Side-chain replacements in a minibinder against a LuxR family regulator

The target is a LuxR family two-component transcriptional regulator.

Target sequence: MISVVIADDQTMVRQSFRAVLDAQPDIRVVGEAAEGNTAVALCTELGPDVVLMDVRMPELDGLEATRRIVAGRPEVRVLILTTFDIDEYVFGGLRAGASGFLLKDSPLDDLVTAVRVVSAGNALFAPTITRRLIGEFTRTHASAHTGRALVTELTARETEVLRLIARGLSNAEIAEALVIAEQTAKSHVSRVFAKLGVRDRAQAVMVAYEAGLVVPGSTP

Starting minibinder sequence: SRAEDRALMAELAELYIQYRHESARASSPEDRRRIFVKYGNLSRPVILKLAEVIPPGKTLADLF

Predicted complex (target, then binder):
Amino acid sequence: MISVVIADDQTMVRQSFRAVLDAQPDIRVVGEAAEGNTAVALCTELGPDVVLMDVRMPELDGLEATRRIVAGRPEVRVLILTTFDIDEYVFGGLRAGASGFLLKDSPLDDLVTAVRVVSAGNALFAPTITRRLIGEFTRTHASAHTGRALVTELTARETEVLRLIARGLSNAEIAEALVIAEQTAKSHVSRVFAKLGVRDRAQAVMVAYEAGLVVPGSTP
Amino acid sequence: SRAEDRALMAELAELYIQYRHESARASSPEDRRRIFVKYGNLSRPVILKLAEVIPPGKTLADLF
Repeated sequence: MISVVIADDQTMVRQSFRAVLDAQPDIRVVGEAAEGNTAVALCTELGPDVVLMDVRMPELDGLEATRRIVAGRPEVRVLILTTFDIDEYVFGGLRAGASGFLLKDSPLDDLVTAVRVVSAGNALFAPTITRRLIGEFTRTHASAHTGRALVTELTARETEVLRLIARGLSNAEIAEALVIAEQTAKSHVSRVFAKLGVRDRAQAVMVAYEAGLVVPGSTP
Repeated sequence: SRAEDRALMAELAELYIQYRHESARASSPEDRRRIFVKYGNLSRPVILKLAEVIPPGKTLADLF
């Protein structure tokens, strides 16, 4: 049985989360808090497996509450929930000792999954947070210009290969998609890397994002 | 350095794309959960390294 404390200043949010979490056979909400001081007090008293911690709460914010909980009860796993300025709260939450992060507008199934993952001692960084970080990084004007310049040197075929790389396809999957031999796909990938001046797939993916060939969070 | 920060973001972007690709192909809720856990564990050390290079009160935009 996974014990959970919900810390969020919005009553409707807490009620929604409680309804979903208590419906699970392996999860029990053992307390609720509308502000950070109450959240710290409940976690100290109850020692829950997981606390869902909204960042913006009155009196004591969720980042400071996280810091205090982790310092006093390091076995409590803190899962931060946020709806705003993702960079500052993510890095602030990591420095405060959070075990994971989730956007408050994420699907409720993702909330249930996150609670189970974090309670098992795994680190969680929800993919929606990752999408936001990539989006923030690639919005710089200099990054966009650099990416577009590199891609203009590619042929139409090479651009298609880069797009497939950026969709996560392996060389075998690229070969299948283009109806070519796997060795031929590998050669195309190598030529694309050489033309872009990149050493691996990760760098090629970033060029594709910077050039606008793919947009983070777009449907596959 | 700028090169190191860009390399970390590139690594994170590739992990995200692989997550989406594997997740879209998952055949069961159990497989989706396994894929979710896998990429959370792979992404965490990369994000922690990014957090080490970003000064308190700064954002990714401030670095790039």

Every structure and every effect on binding here is computed rather than measured, and reflects how a predictive model judges the interface.

1. Problem: Would the T59S mutant be a stronger or a weaker candidate for binding the target? Solution: Neither; it is predicted to be about equivalent. Serine keeps the hydroxyl of this binder loop residue and drops its methyl group. Neither sequence can be placed reliably on the target, so there are no contacts to compare, and the starting design remains the parent sequence.

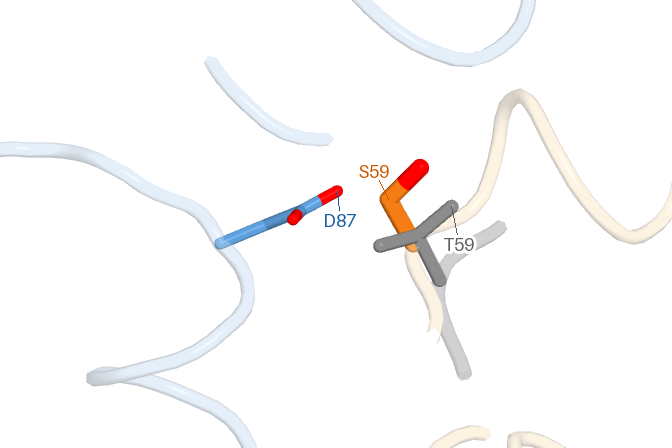
T59S near target D87, with the old side chain in gray, the new one in orange and target residues in blue. Here and below, any dashes link polar atoms that lie close in one sampled model; some don't hold up in repeat predictions, and the text doesn't count them.

2. Problem: Should the combination of I17A in helix 1 and I47Q in helix 2 be avoided? Solution: No, it boosts predicted binding. The binder now takes a defined position, with A17 grazing target A166, R167, G168 and Y209, and Q47 grazing target F91, L94 and T130. Removing a bulky, branched side chain may let the helices settle, but neither replacement can be credited alone. Both enter the parent sequence.

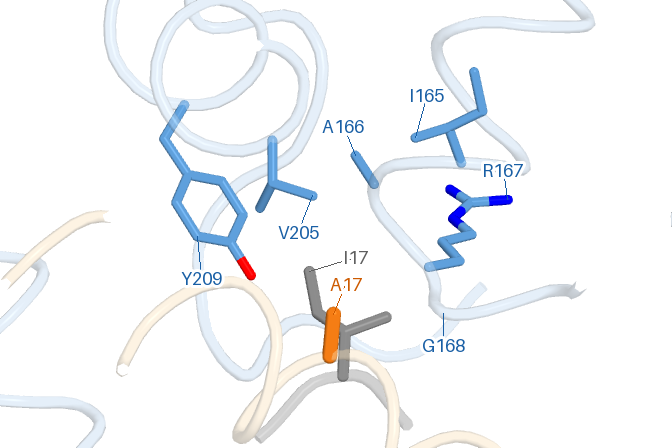
I17A beside target A166, R167, G168 and Y209.

3. Problem: Would R6Y in helix 1 together with N41Q in helix 2 be a gain or a loss? Solution: A large predicted loss. In the parent sequence, R6 lies against target F137 and forms a salt bridge with target E210, while N41 hydrogen-bonds to target N122. The mutant has no dependable placement. Tyrosine lacks the charge for that bridge, and glutamine moves the amide farther out, so either could be responsible.

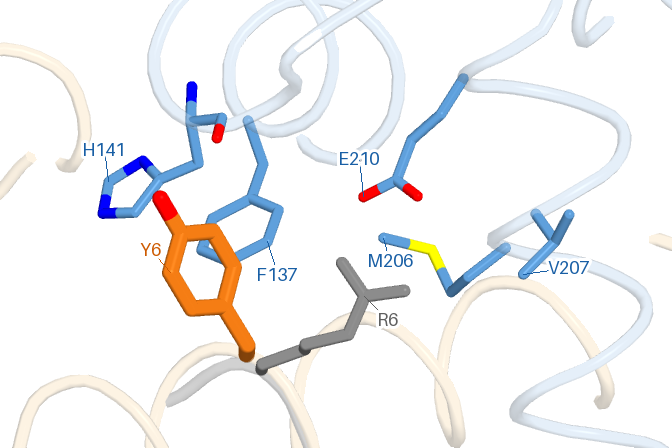
R6Y, overlaid on the parent's pose, near target F137 and E210.

4. Problem: Would R44F in helix 2 disrupt binding? Solution: Yes, modelled binding weakens. R44 hydrogen-bonds to the backbone of target A98 and rests against target A123. Phenylalanine gives up that bond and meets target L94, S99 and A123, while binder F36 picks up target P127. The contacts alone do not explain why this exchange is unfavorable, and the parent sequence is unchanged.

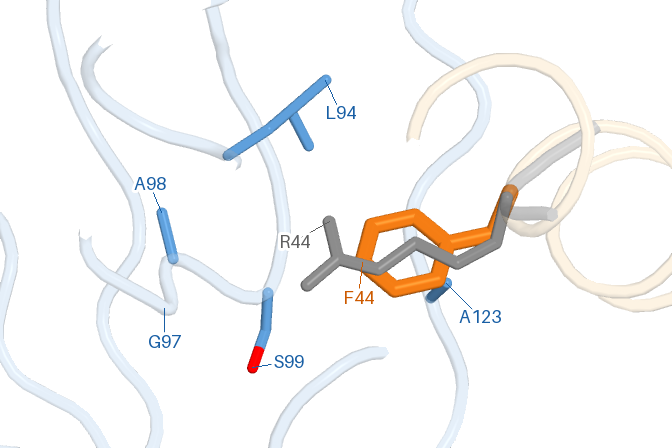
R44F among target L94, A98, S99 and A123.

5. Problem: Would A13M in helix 1 make a stronger or a weaker candidate? Solution: Weaker, by prediction. A13 fits against target I134 and Y209, and methionine reaches target F137 and M206 as well. Despite some gains elsewhere, binder R6 loses target F137, and binder Y16 loses target P216 and G217. The longer side chain may make room for itself at its neighbors' expense, and A13 stays.

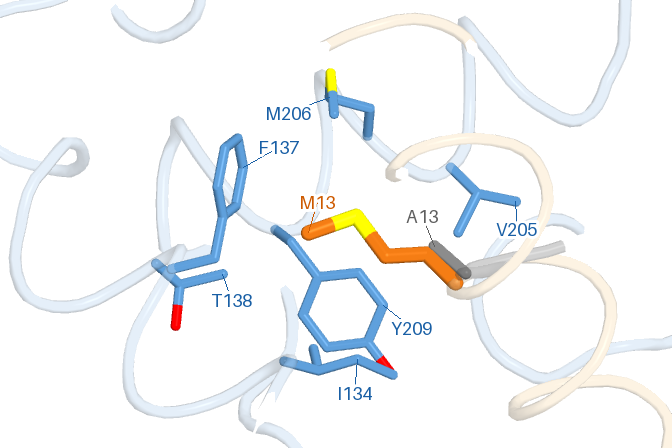
A13M among target I134, F137, M206 and Y209.

6. Problem: Should M9F in helix 1 be avoided? Solution: Yes, predicted binding drops. M9 nestles against target L133, I134 and F137, whereas phenylalanine misses I134. New contacts from binder Q47 to target L94 and binder L60 to target E136 do not compensate. A flexible chain probably follows this hydrophobic surface better than a rigid ring.

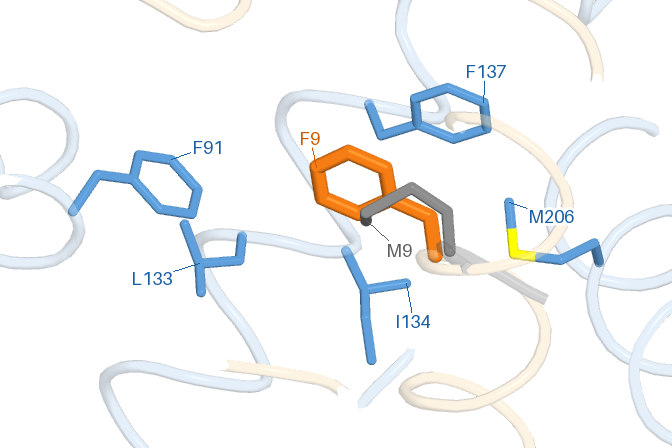
M9F beside target L133, I134 and F137.

7. Problem: Would F64Y, at the end of the binder's terminal loop, be a gain or a loss? Solution: Neither one, as modelled. The ring stays on target F137 and trades target H141 for T140, while binder A51 and L60 gain target F91 and F137, respectively. The added hydroxyl seems tolerated without being useful, so the parent sequence keeps F64.

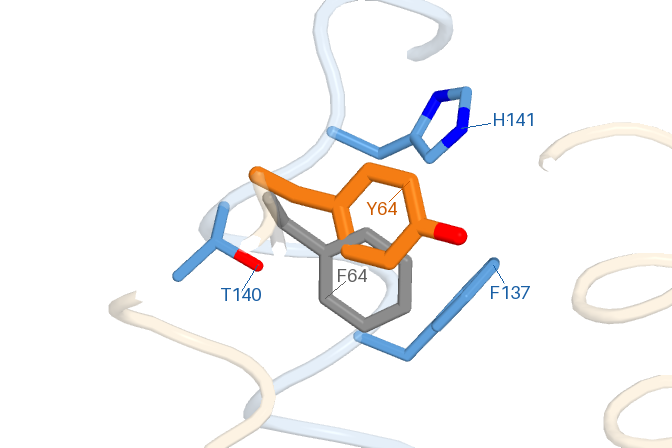
F64Y beside target F137, T140 and H141.

8. Problem: Would Y16F in helix 1 disrupt binding? Solution: Yes, binding is expected to weaken. Both rings lie among target F125, P127, T130, R131, I134 and P216. Only tyrosine also contacts target G217 and hydrogen-bonds to its backbone. Since the replacement removes just the hydroxyl, that bond is the likely advantage of Y16, which is retained.

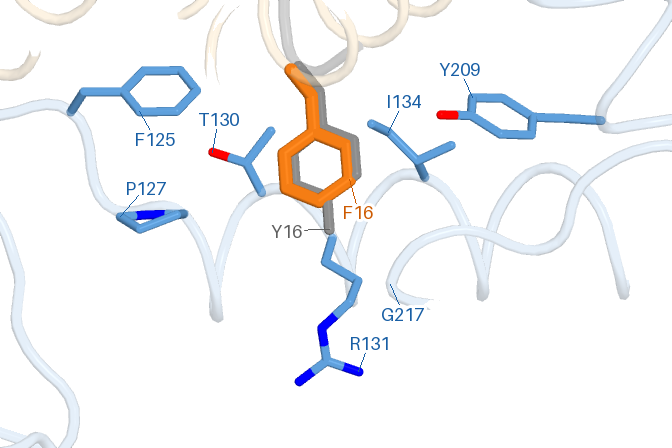
Y16F among target P127, R131, I134 and G217.

9. Problem: Would the M9L mutant be a stronger or a weaker candidate? Solution: Weaker, the prediction suggests. Methionine's seat on target L133, I134 and F137 gives way to a complex too uncertain to interpret. Leucine is hydrophobic too, so this result and M9F together suggest that the site prefers a long, unbranched side chain. M9 stays.

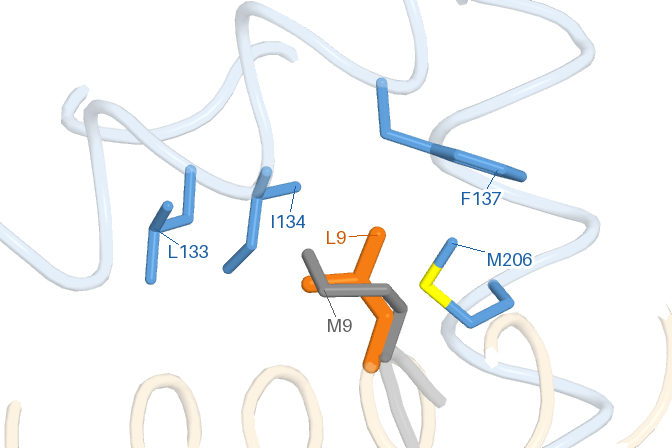
M9L near target L133, I134, F137 and M206.

10. Problem: Should the charge reversal R20E in helix 1 be avoided? Solution: No, it boosts computed binding. R20 hydrogen-bonds to the backbone of target G217 and S218, whereas glutamate only brushes G217, so local contacts do not explain the gain. Farther away, binder Q47 settles against target L94 and binder A51 against target F91, which may reflect better seating of helix 2. E20 joins the parent sequence.

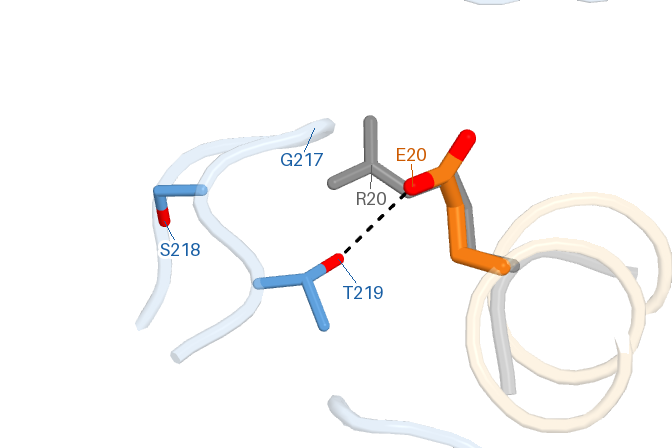
R20E beside target G217, S218 and T219.

11. Problem: Would F64W be a gain or a loss? Solution: Neither one is predicted. The larger ring keeps target F137 but lets go of target H141, and binder L48 loses target L94. As with tyrosine, a different aromatic side chain seems to serve about equally well at this loop position, and F64 stays.

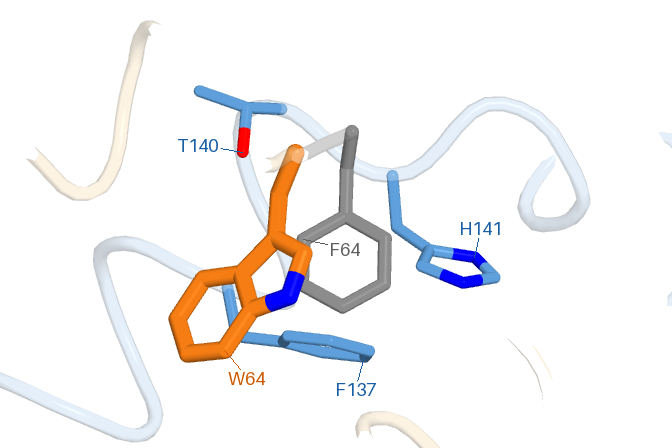
F64W beside target F137, T140 and H141.

12. Problem: Would T59Y in the binder's loop disrupt binding? Solution: No, modelled binding looks undisturbed. Threonine rests on target D87, while tyrosine reaches target L133, F137 and H141 instead. Binder F36 and L60 gain contacts, but binder F64 loses target F137, among other losses. The new ring may largely take over surface that was already covered, and it is not carried forward.

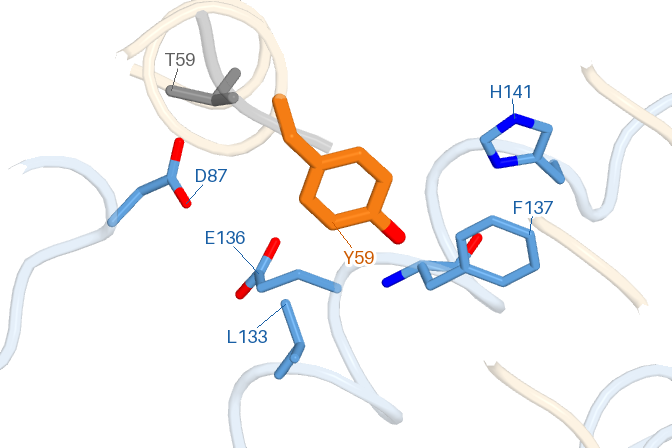
T59Y with target D87, L133, F137 and H141.

13. Problem: Would R44F make a stronger or a weaker candidate now that the parent sequence carries E20? Solution: Stronger, by prediction. The hydrogen bond to target A98 is lost again, but the ring now meets target F101, L124 and F125 as well as L94, S99 and A123. Binder R33 gains a salt bridge with target D109, and binder E20 bonds to the backbone of target G217, although binder A13 and Y16 shed some contacts. The two R44F mutants differ only at position 20, so E20 may permit a pose that buries the ring more fully. F44 is carried forward.

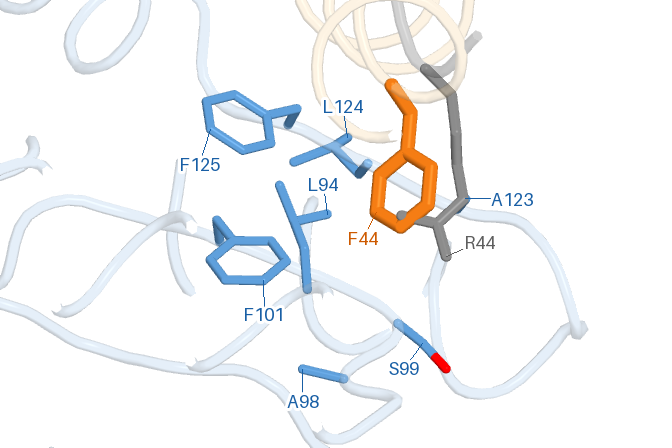
R44F among target L94, F101, A123, L124 and F125.

14. Problem: Should G40M in helix 2, combined with F64T in the loop, be avoided? Solution: Yes, predicted binding drops sharply. G40 makes a backbone-to-backbone hydrogen bond with target F125; methionine instead presses against target L124, F125 and A126. Threonine keeps target H141 but loses target F137, and binder R33 loses its salt bridge. Bulk at position 40 may push the helix away, though its effect cannot be separated from losing the ring at 64.

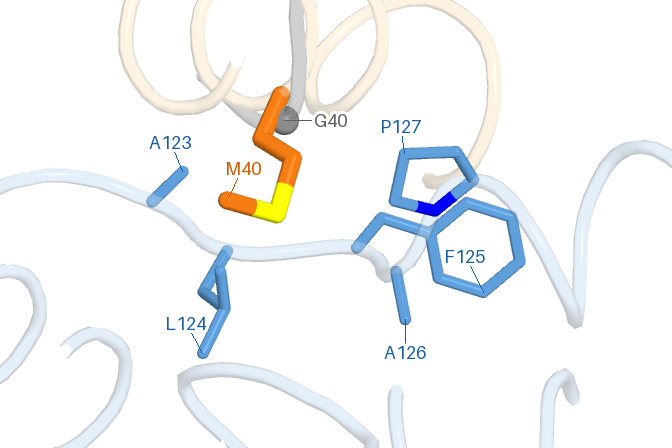
G40M beside target L124, F125 and A126.

15. Problem: Would R33Y in helix 2 be a gain or a loss? Solution: A large loss in computed binding. Arginine pairs with the negatively charged target D109, while neutral tyrosine turns to target V117. Binder F36 also loses target L102, D110 and A126, and new contacts along helix 1 do not make up the difference. The salt bridge probably helps hold this end of helix 2 in place, and R33 stays.

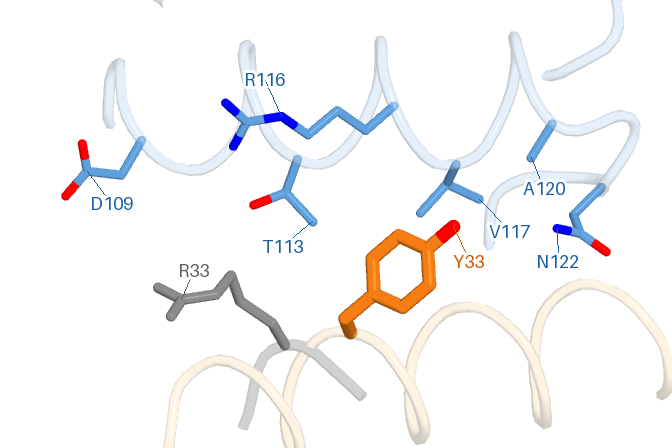
R33Y with target D109, T113 and V117.

16. Problem: Would R25Y in helix 1 disrupt binding? Solution: No, predicted binding looks much the same. R25 only skims target E173, and tyrosine finds no lasting partner. Binder E20 gains a hydrogen bond to target T219 and binder R32 a salt bridge with target D110, without net benefit. Position 25 appears peripheral, and the parent sequence keeps arginine.

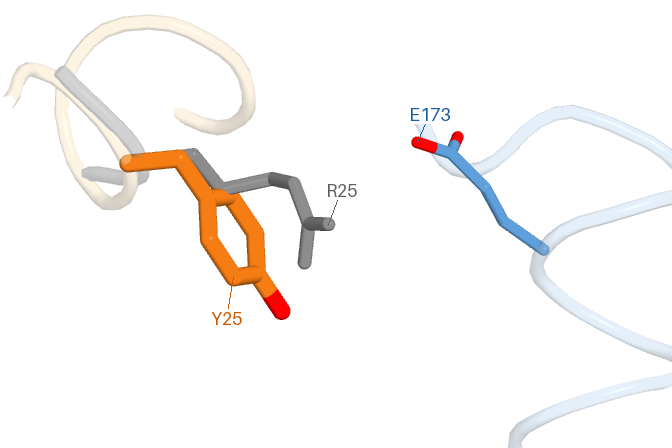
R25Y near target E173.

17. Problem: Would D5V in helix 1 make a stronger or a weaker candidate? Solution: Stronger, as modelled. Aspartate has no persistent contact with the target, whereas valine lightly touches target F137, and binder M9 regains target L133. Removing a negative charge beside this hydrophobic patch may matter more than valine's own slight contact. V5 enters the parent sequence.

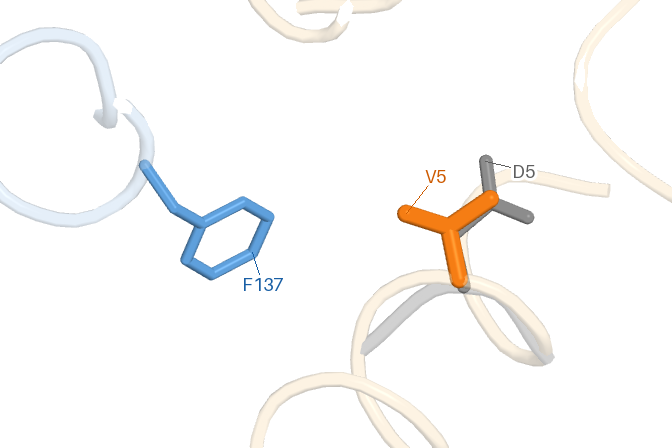
D5V near target F137.

18. Problem: Should F44Y be avoided? Solution: Not necessarily; it is predicted to be neutral. Tyrosine keeps most of the ring's contacts, loses target L124 and hydrogen-bonds to the backbone of target A98. Meanwhile, binder N41 and S43 lose their bonds to the backbone of target A123 and F125, respectively. These changes plausibly cancel, and F44 stays.

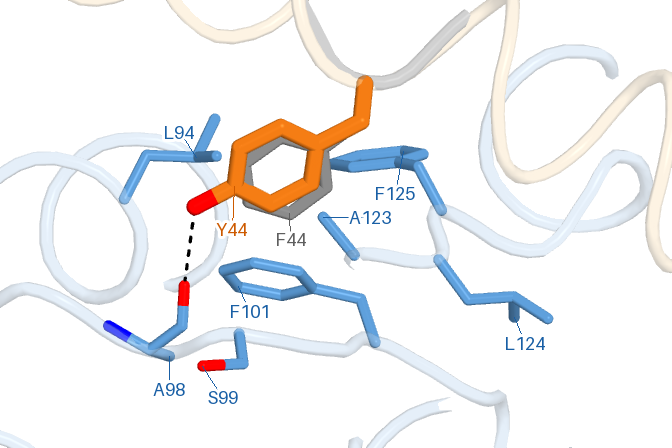
F44Y among target L94, A98, F101, A123 and F125.

The best design overall carries D5V, I17A, R20E, R44F and I47Q. It has a confidently modelled interface and is predicted to bind far better than the starting design.

Final sequence: SRAEVRALMAELAELYAQYEHESARASSPEDRRRIFVKYGNLSFPVQLKLAEVIPPGKTLADLF

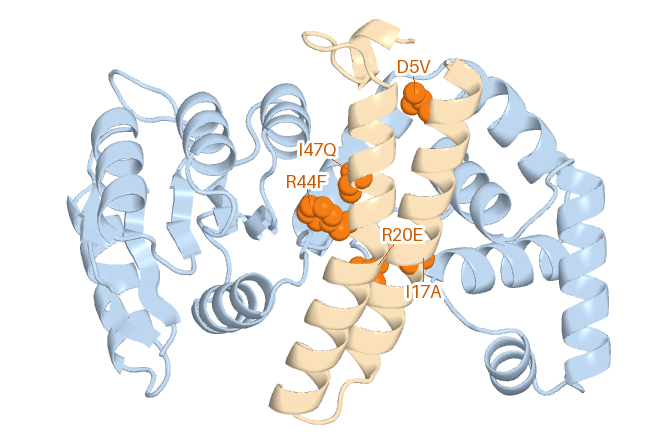
The final complex, with the target in pale blue, the binder in pale orange and side chains that differ from the start as orange spheres.

What does this target want from a binder? Along helix 1, the predictions favor flexible M9 on target L133, I134 and F137, small A13 against target Y209, and Y16 with its hydroxyl bonded to target G217. They prefer valine to aspartate at binder position 5 and glutamate to arginine at 20. Binder A17 and Q47 are supported only as a pair, and the case for R6, which pairs with target E210, and for N41 also rests on a double replacement.

Along helix 2, the predictions favor positively charged R33 opposite target D109 and, with E20 present, phenylalanine or tyrosine at 44 against target L94, F101 and F125. Binder F36 covers the surface around target L102 and L124, and G40 allows a close backbone approach to target F125. Binder positions 25 and 59 are more forgiving, and 64 accepts each aromatic ring tried.

The predictions argue against adding bulk at binder position 13, using a branched or ring-shaped side chain at 9, removing the hydroxyl at 16, exchanging the charge at 33 for a ring, and combining G40M with F64T. Extra contacts alone do not ensure better predicted binding, and the same replacement can lose in one parent sequence and win in another.